Q: Here are the two starting sequences. The target is an ORF6C domain-containing protein from Bacillales, perhaps only one domain of it, and the binder is a nanobody.
Target: MGVEQETLHLGEQRRIQKAIAGKVYELESNPAVHPELFKKLYREIKSRFEVSTYKEVKREDLQEVIRYIEGWAPRKVS
Starting binder: DVQLVESGGGLVQPGGSLRLSCAASESDSDIPLDAWYRQGPGEQRELVAVIYPFGNTAYADSVKGRFTISRDNAKNMVYLLMSNLRPEDTAVYYCNRGADTPWGQGTQVTVSS

Predicted structure:
């Protein structure tokens, strides 16, 4: 049997979800905008880390994903 | 393609209750947020309720205390329990999982004496 799986455990998946939610709340207080912001951030995480779902992010990348989320801003300032 | 099917609407008296259901027709998206919207005659579609990944919720001021959103992940279902309905709640109600999910047909709720 090899070492443990390189993908996220359930608790680590929840940490990413909490970070995303916290960031979206920080950026916008109006719930009507939240679905779009969640979609953008999830999509950009998948693109940045080259995964089909955030759940496939490797455990070794968890801290980097969290930092990415905490520094994220949408490019809809215009 | 994911298709959302709303159901449970109908004609109800003021003060009455309805429970709306939202079923996804195919595989789930990676978006962990579910929401209900409504559109009344001649109005823009507005957010009614949202349930976030950790189960916390938010509501439009006009429905706080009367509507409850809930989710059953095992069944891939989202619900909106509407209580103490008023004529101004008359609208077509839609569920949506974010901007990348097409709008369904909606379900009509009519509150009339």
Where do they meet?

A: On a mostly helical face of the target, numbering each chain sequentially as shown. Q17, K18 and Y25 lie along one side, P31, H34, P35, F38, K39, Y42 and K46 run through the middle, and T53, Y54 and K55 sit at the far end. It is a greasy, aromatic surface ringed with lysines. In the starting binder, CDR1 places D30 at T53 and Y54, I31 on K39, and L33 on H34, P35 and F38. In CDR2, Y52 reaches Y25, H34 and F38, P53 rests on F38, and F54 covers R14, Q17 and K18. Framework L47 touches P31 and A32, and CDR3 offers D100 against K39. The structures are modelled, and every verdict on binding comes from computed interface scores, not from experiment.

Q: Take that binder as the template, meaning the best design so far. I'm tempted to drop the variant with L to I at position 33 and D to Y at position 100. Would that mean missing a better binder?

A: Yes, keep it; it is predicted to bind better, and both replacements enter the template. I33 keeps the contacts L33 had with the target's H34, P35 and F38. At the other site, D100 lay against K39, while Y100 lies against R43 and K46. The larger aromatic side chain may offer more surface there, but the two changes came together and can't be credited separately.

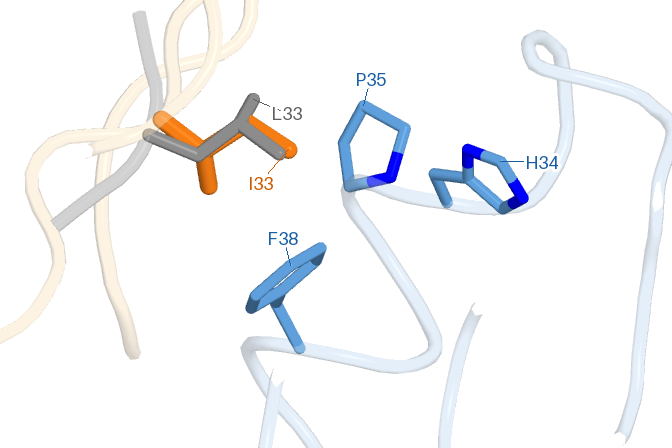
L to I at position 33, with the old side chain gray, the new one orange, and target residues H34, P35 and F38 blue. Throughout, dashed lines are the polar contacts of just the one model drawn; some don't hold up in repeat predictions, and the text doesn't count them.

Q: Could D to N at position 30, in CDR1, give the binder a tighter hold on the target?

A: No, a looser hold is predicted, so D30 stays. In the template, D30 hydrogen-bonds to T53 and to the backbone of Y54. N30 is nearly the same size but has no steady contact with the target. N56 does pick up a hydrogen bond to Y25, which evidently doesn't compensate. The likely reason is the lost negative charge, since this end of the site carries K46 and K55.

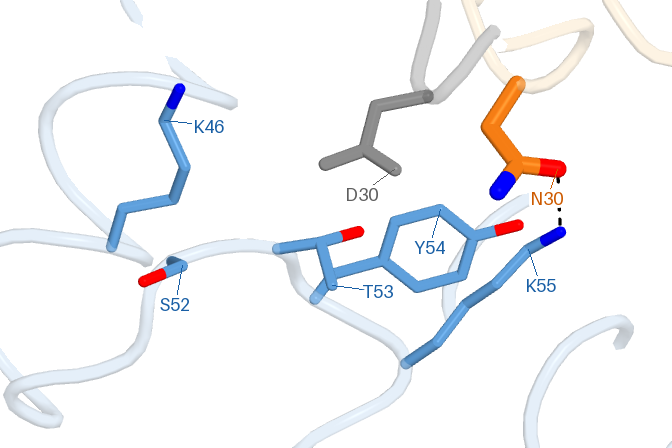
D to N at position 30, shown with target residues K46, S52, T53, Y54 and K55.

Q: Next door, would the binder bind better or worse after I to D at position 31?

A: Better, by the prediction, and D31 joins the template. I31 only packs against Y42. D31 forms a salt bridge with K55 and hydrogen bonds to Q17, Y42 and Y54. Nearby, D28 now pairs with K39, and S29 bonds to the target's S52 and T53. This is a single replacement, so the predicted gain belongs to it: an acid probably suits a spot with a lysine and several polar partners better than a purely greasy side chain does.

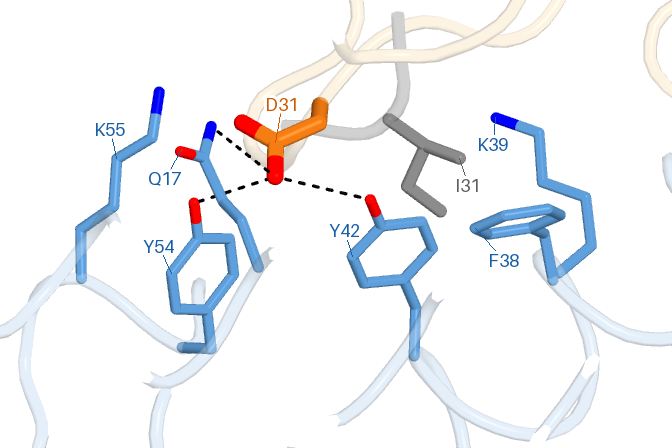
I to D at position 31, shown with target residues Q17, F38, K39, Y42, Y54 and K55.

Q: Does the pair A to S at position 58 and Y to F at position 100 leave the binding affinity of the binder intact?

A: No, affinity is predicted to drop, and the template keeps A58 and Y100. S58 still touches P31, as A58 did. Y100 packs on K40 and R43, whereas F100 shifts to K39 and K40. Contacts from S29 to the backbone of S52 and from A99 to K40 also disappear. Losing the tyrosine's polar hydroxyl among these basic residues may hurt, though the pairing leaves that unproven.

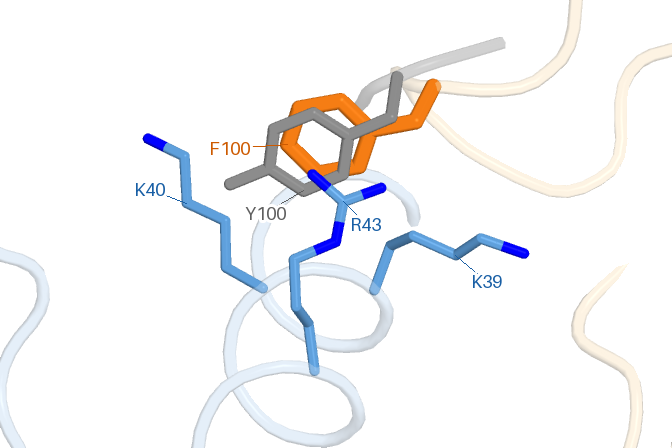
Y to F at position 100, shown with target residues K39, K40 and R43.

Q: We are trying to decide which designs to keep, so may I ask whether the variant with D to S at both positions 28 and 30 should bind the target worse than the template?

A: Yes, far worse, according to the prediction, so both aspartates stay. D28 has a salt bridge with K39. D30 has one with K46, plus hydrogen bonds to T53 and around Y54 and K55. With serine at both positions, the model no longer settles on a reliable placement, so there are no new contacts to interpret. Removing two negative charges that face lysines is a plausible cause, but the shares of the two can't be separated.

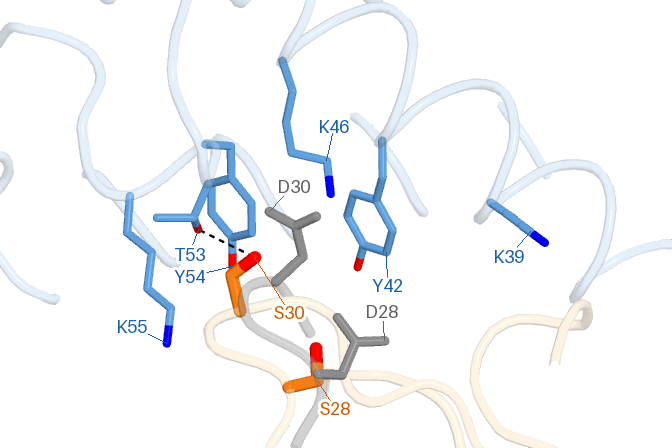
D to S at positions 28 and 30, shown with target residues K39, Y42, K46, T53, Y54 and K55.

Q: Is the variant with F to L at position 54 and G to Y at position 98 predicted to be the better binder here?

A: Yes, predicted better, and both replacements are carried forward. In CDR2, L54 covers the same R14, Q17 and K18 that F54 did. In CDR3, G98 hardly meets the target, while Y98 packs on F38, K39 and Y42. The salt bridge from D28 to K39 is lost along the way. An aromatic ring where there was no side chain probably helps, but the pair was only judged together.

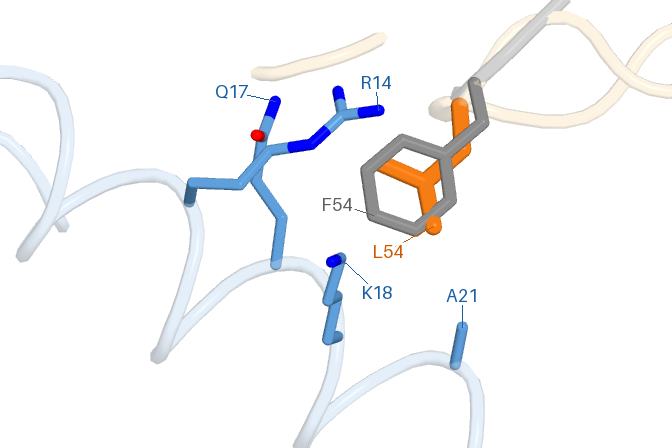
F to L at position 54, shown with target residues R14, Q17, K18 and A21.

Q: I'm tempted to drop the variant with S to N at position 29 and P to L at position 53. Would that mean missing a better binder?

A: No, drop it; predicted binding declines sharply, and S29 and P53 remain. N29 packs on T53, and its backbone bond moves from T53 to K55. L53 keeps F38 and adds Y42. Those local contacts look adequate, so they don't explain the fall. The clearer losses are next door, where D30 gives up K46 and the backbone of Y54, and D31 no longer packs on Y54.

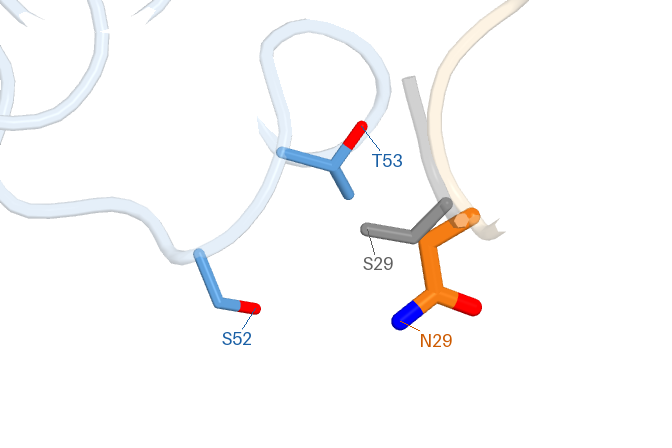
S to N at position 29, shown with target residues S52 and T53.

Q: Could S to H at position 29, together with Y to S at position 100, give the binder a tighter hold on the target?

A: Yes, a tighter hold is predicted, and H29 and S100 enter the template. The backbone of residue 29 keeps its hydrogen bond to T53, and the histidine side chain now packs there too. Y100 lay against K39, while the much smaller S100 hydrogen-bonds to it. The extra bulk at 29 and the polar contact at 100 may both contribute, but nothing here isolates either.

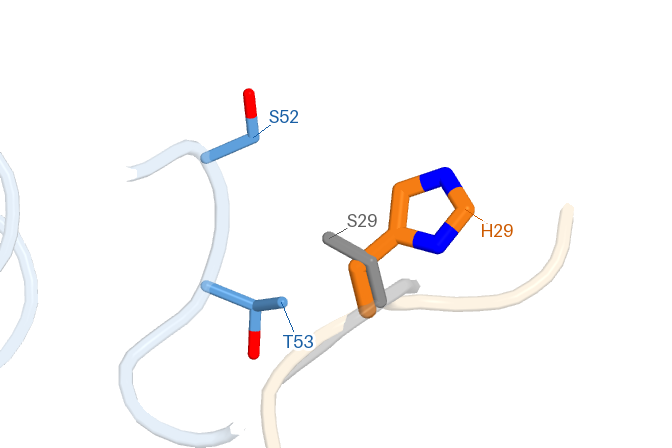
S to H at position 29, shown with target residues S52 and T53.

Q: Staying in CDR3, would the binder bind better or worse after S to Q at position 100?

A: Neither, the prediction says; it should be similar, so the template stands with S100. Q100 packs on K39 instead of hydrogen-bonding to it. A99 gains a touch on P35, while H29 loses its packing on T53 and A58 its contact with P31. Both side chains are polar and uncharged, which may be why the swap matters little.

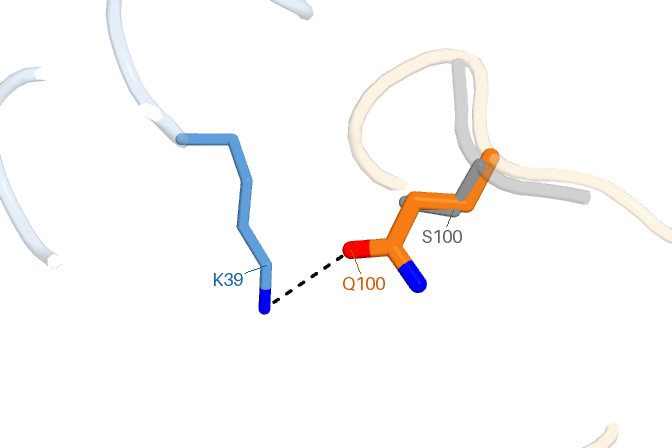
S to Q at position 100, shown with target residue K39.

Q: Does the pair P to R at position 53 and L to I at position 54 leave the binding affinity of the binder intact?

A: No, affinity is predicted to drop severely, and P53 and L54 stay. In the template, P53 packs on Q17 and F38, and L54 on Q17 and K18. The variant has no dependable modelled placement, so its contacts can't be read. A positive charge beside K18 and greasy F38 looks unfavorable, but that is an inference about one half of a pair.

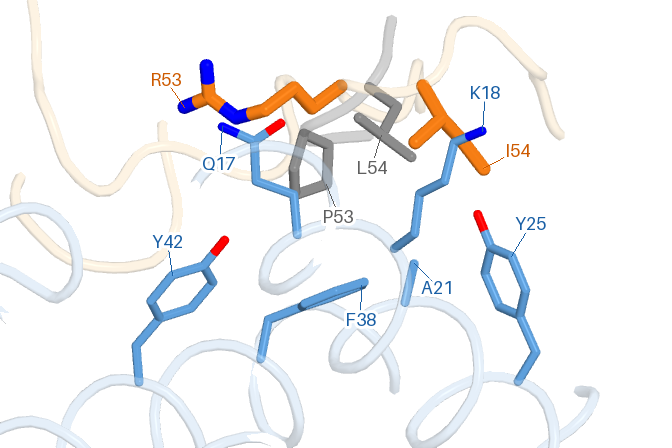
P to R at position 53 and L to I at position 54, shown with target residues Q17, K18, A21, Y25, F38 and Y42.

Q: We are trying to decide which designs to keep, so may I ask whether L to I at position 54 with A to L at position 99 should bind worse than the template?

A: Yes, far worse, as predicted, and neither replacement is kept. I54 holds on to Q17 but loses K18. L99 makes only slight contact with A32 and P35, little more than A99 had with P35, despite its greater size. D31 also stops packing on Y54. Isoleucine's different branching may fit less well at 54, yet these modest changes don't fully account for so large a drop.

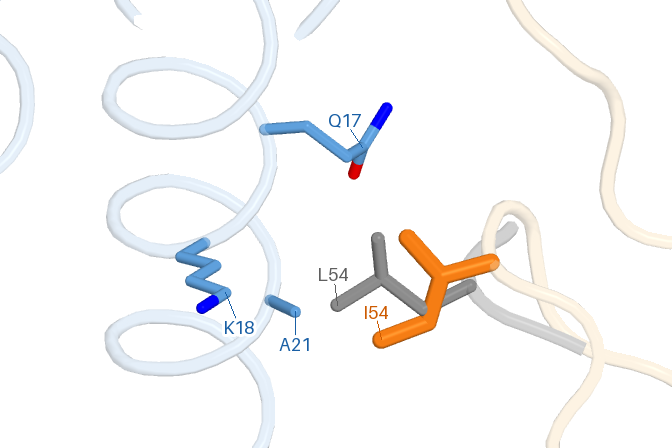
L to I at position 54, shown with target residues Q17, K18 and A21.

Q: Is the variant with I to F at position 33 and P to V at position 53 predicted to be the better binder here?

A: No, it is predicted to be far worse, so I33 and P53 remain. I33 sits on H34, P35 and F38, and P53 on Q17 and F38. Both newcomers are hydrophobic, so greasiness alone isn't enough. Phenylalanine may be too large for the space isoleucine fills, but the variant has no trustworthy pose to confirm it.

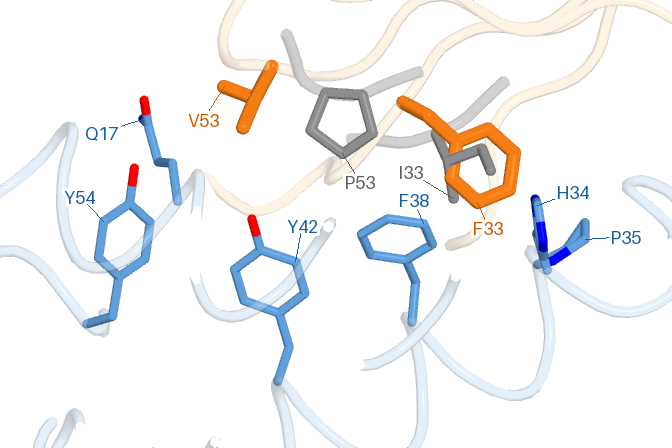
I to F at position 33 and P to V at position 53, shown with target residues Q17, H34, P35, F38, Y42 and Y54.

Q: I'm tempted to drop Y to V at position 52, in CDR2. Would that mean missing a better binder?

A: No, drop it; binding is predicted to fall a long way, and Y52 stays. Y52 packs on Y25, H34 and F38 and hydrogen-bonds to H34. V52 keeps only F38, and I33 loses its contact with H34 as well. With nothing else changed, the predicted loss can be assigned to this position: valine is smaller and has neither the ring nor the hydroxyl.

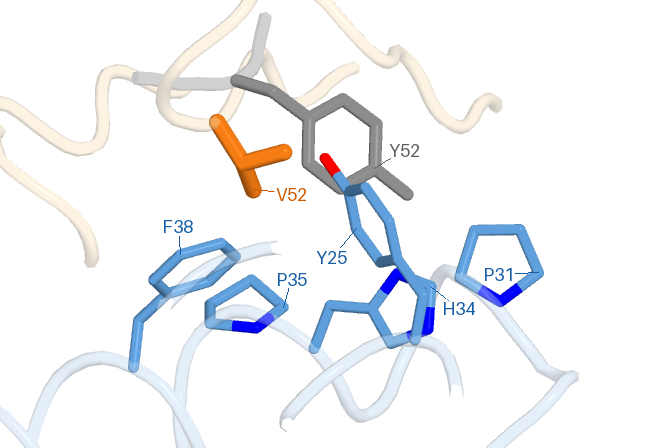
Y to V at position 52, shown with target residues Y25, P31, H34, P35 and F38.

Q: Could I to G at position 33 with P to T at position 53 give the binder a tighter hold on the target?

A: No, a much looser hold is predicted, and the template is unchanged. Glycine has no side chain to cover H34, P35 and F38 as I33 does, and threonine is more polar than the proline resting on Q17 and F38. Lost hydrophobic cover is the likely reason, though the model gives no firm placement for the variant and the two effects are mixed.

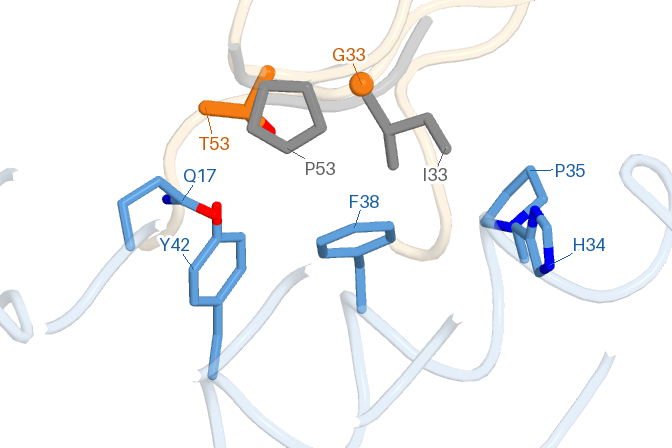
I to G at position 33 and P to T at position 53, with the variant laid onto the earlier design's pose beside target residues Q17, H34, P35, F38 and Y42.

Q: Would the binder bind better or worse after S to D at position 100?

A: Neither, by the prediction; it should be similar, and S100 is retained. D100 replaces the hydrogen bond to K39 with a salt bridge to the same lysine. A99 gains P35, while H29 loses its packing on T53. The new charge pair may simply be offset by that loss.

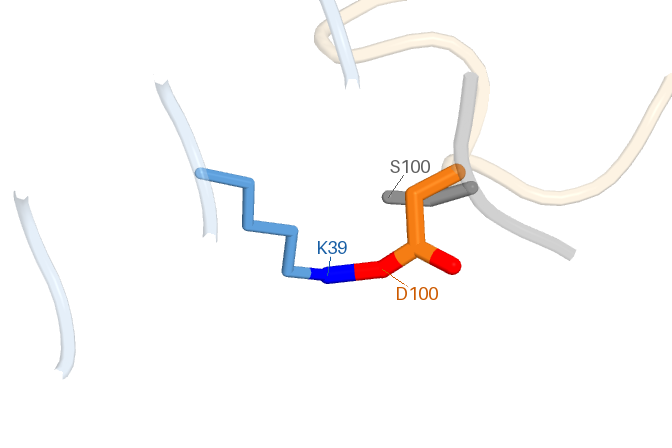
S to D at position 100, shown with target residue K39.

Q: Does the pair V to M at position 50 and Y to W at position 98 leave the binding affinity of the binder intact?

A: No, affinity is predicted to drop, so V50 and Y98 stay. M50 packs on P31 and P35, where V50 scarcely reached P31. W98 keeps K39 and Y42 and adds F38. Yet D31 loses its backbone bond to Y42 and its packing on Y54, and P53 trades Q17 for Y42. The added bulk may disturb these neighbors, though which replacement is responsible is unclear.

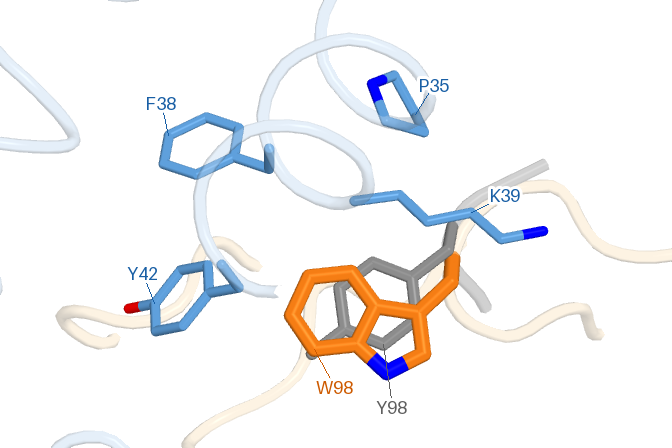
Y to W at position 98, shown with target residues P35, F38, K39 and Y42.

Q: We are trying to decide which designs to keep, so may I ask whether D to I at position 30 with Y to E at position 98 should bind worse than the template?

A: Yes, far worse in the prediction, and both template residues stay. D30 bridges to K46, bonds to T53 and to the backbone of Y54, and packs on Y42. I30 has no lasting contact, as expected of a side chain with no charge or polar group to offer. E98 keeps Y42 but loses K39, and S100 loses its bond to K39. Both sites lose contacts, so neither replacement can be blamed alone.

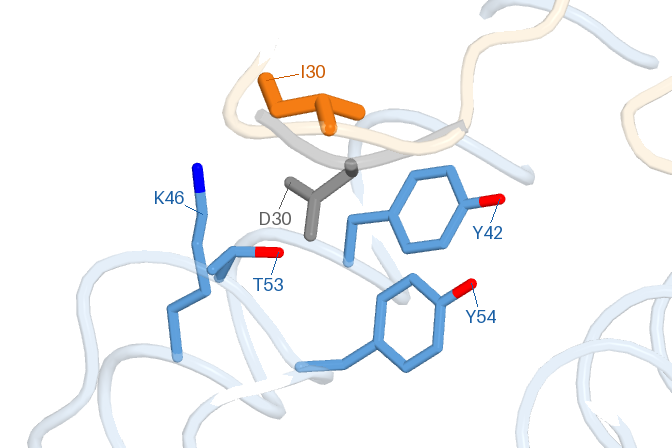
D to I at position 30, shown with target residues Y42, K46, T53 and Y54.

Q: Is the variant with D to F at position 31 and Y to L at position 52 predicted to be the better binder here?

A: No, predicted far worse, and D31 and Y52 remain. F31 packs widely, on Q17, I20, F38, Y42 and Y54, but can't replace the salt bridge with K55. L52 keeps Y25 and F38 but loses H34. H29 also lets go of T53, and D30 loses its salt bridge with K46. More greasy contact apparently doesn't repay the lost polar ones, though the two replacements can't be untangled.

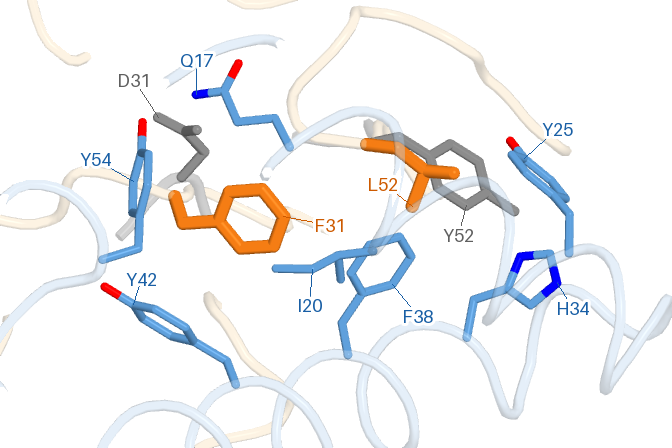
D to F at position 31 and Y to L at position 52, shown with target residues Q17, I20, Y25, H34, F38, Y42 and Y54.

Q: I'm tempted to drop Y to L at position 52 with Y to H at position 98. Would that mean missing a better binder?

A: No, drop it; predicted binding falls heavily, and the template keeps both tyrosines. L52 again holds Y25 and F38 without H34. H98 only grazes P35 and K39, where Y98 packs on K39 and Y42. D30 also loses T53 and the backbone of Y54. Two tyrosines give way to side chains that cover less of the target, which probably explains much of the fall.

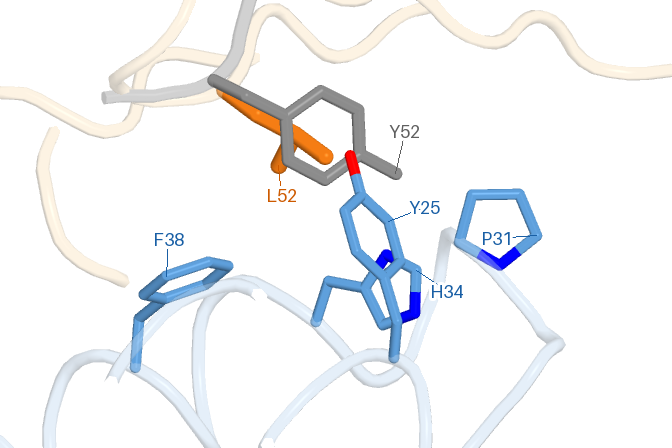
Y to L at position 52, shown with target residues Y25, P31, H34 and F38.

Q: Which design is the overall best, then?

A: The template as it now stands, carrying H29, D31, I33, L54, Y98 and S100. It is predicted to bind far better than the starting binder.
Final binder: DVQLVESGGGLVQPGGSLRLSCAASESDHDDPIDAWYRQGPGEQRELVAVIYPLGNTAYADSVKGRFTISRDNAKNMVYLLMSNLRPEDTAVYYCNRYASTPWGQGTQVTVSS

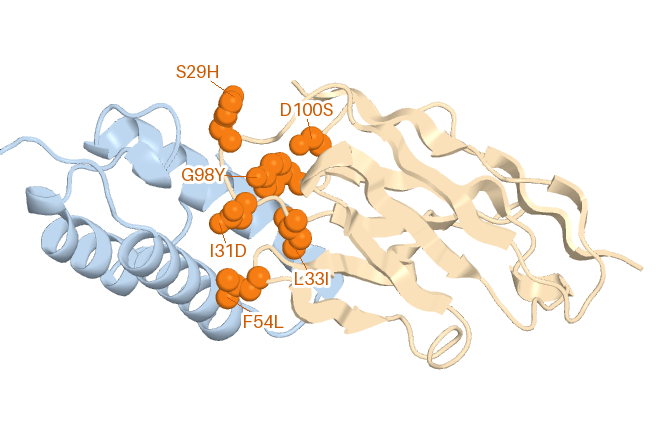
The whole final complex, with the target pale blue, the binder pale orange, and the side chains that differ from the start as orange spheres.

Q: What does this target want from a binder?

A: The predictions favor acids at one end and a snug hydrophobic and aromatic surface across the middle. D30 and D31 face K46, K55, T53 and Y54. Asparagine alone at 30 weakens predicted binding, and D31 alone improves on isoleucine in the model, so negative charge is the best-supported lesson. Y52 is the other firm one: valine alone carries a large predicted cost, and both variants with leucine are expected to do badly too.

The rest is less certain, because most of those edits came in pairs. Position 33 seems to want a mid-sized branched side chain on H34, P35 and F38, not phenylalanine or glycine. Every variant that replaces P53 is predicted to do far worse, and so is each with isoleucine at 54, where leucine is favored. Tyrosine looks best at 98, with tryptophan, glutamate and histidine all appearing in variants predicted to be weaker. Histidine at 29 appears in a predicted gain, asparagine in a predicted loss. Position 100 is more forgiving: serine, glutamine and aspartate come out about equal against K39.

So the predictions favor keeping the acids near the lysines and the full tyrosine at 52, and they caution against assuming that more greasy contact means tighter predicted binding.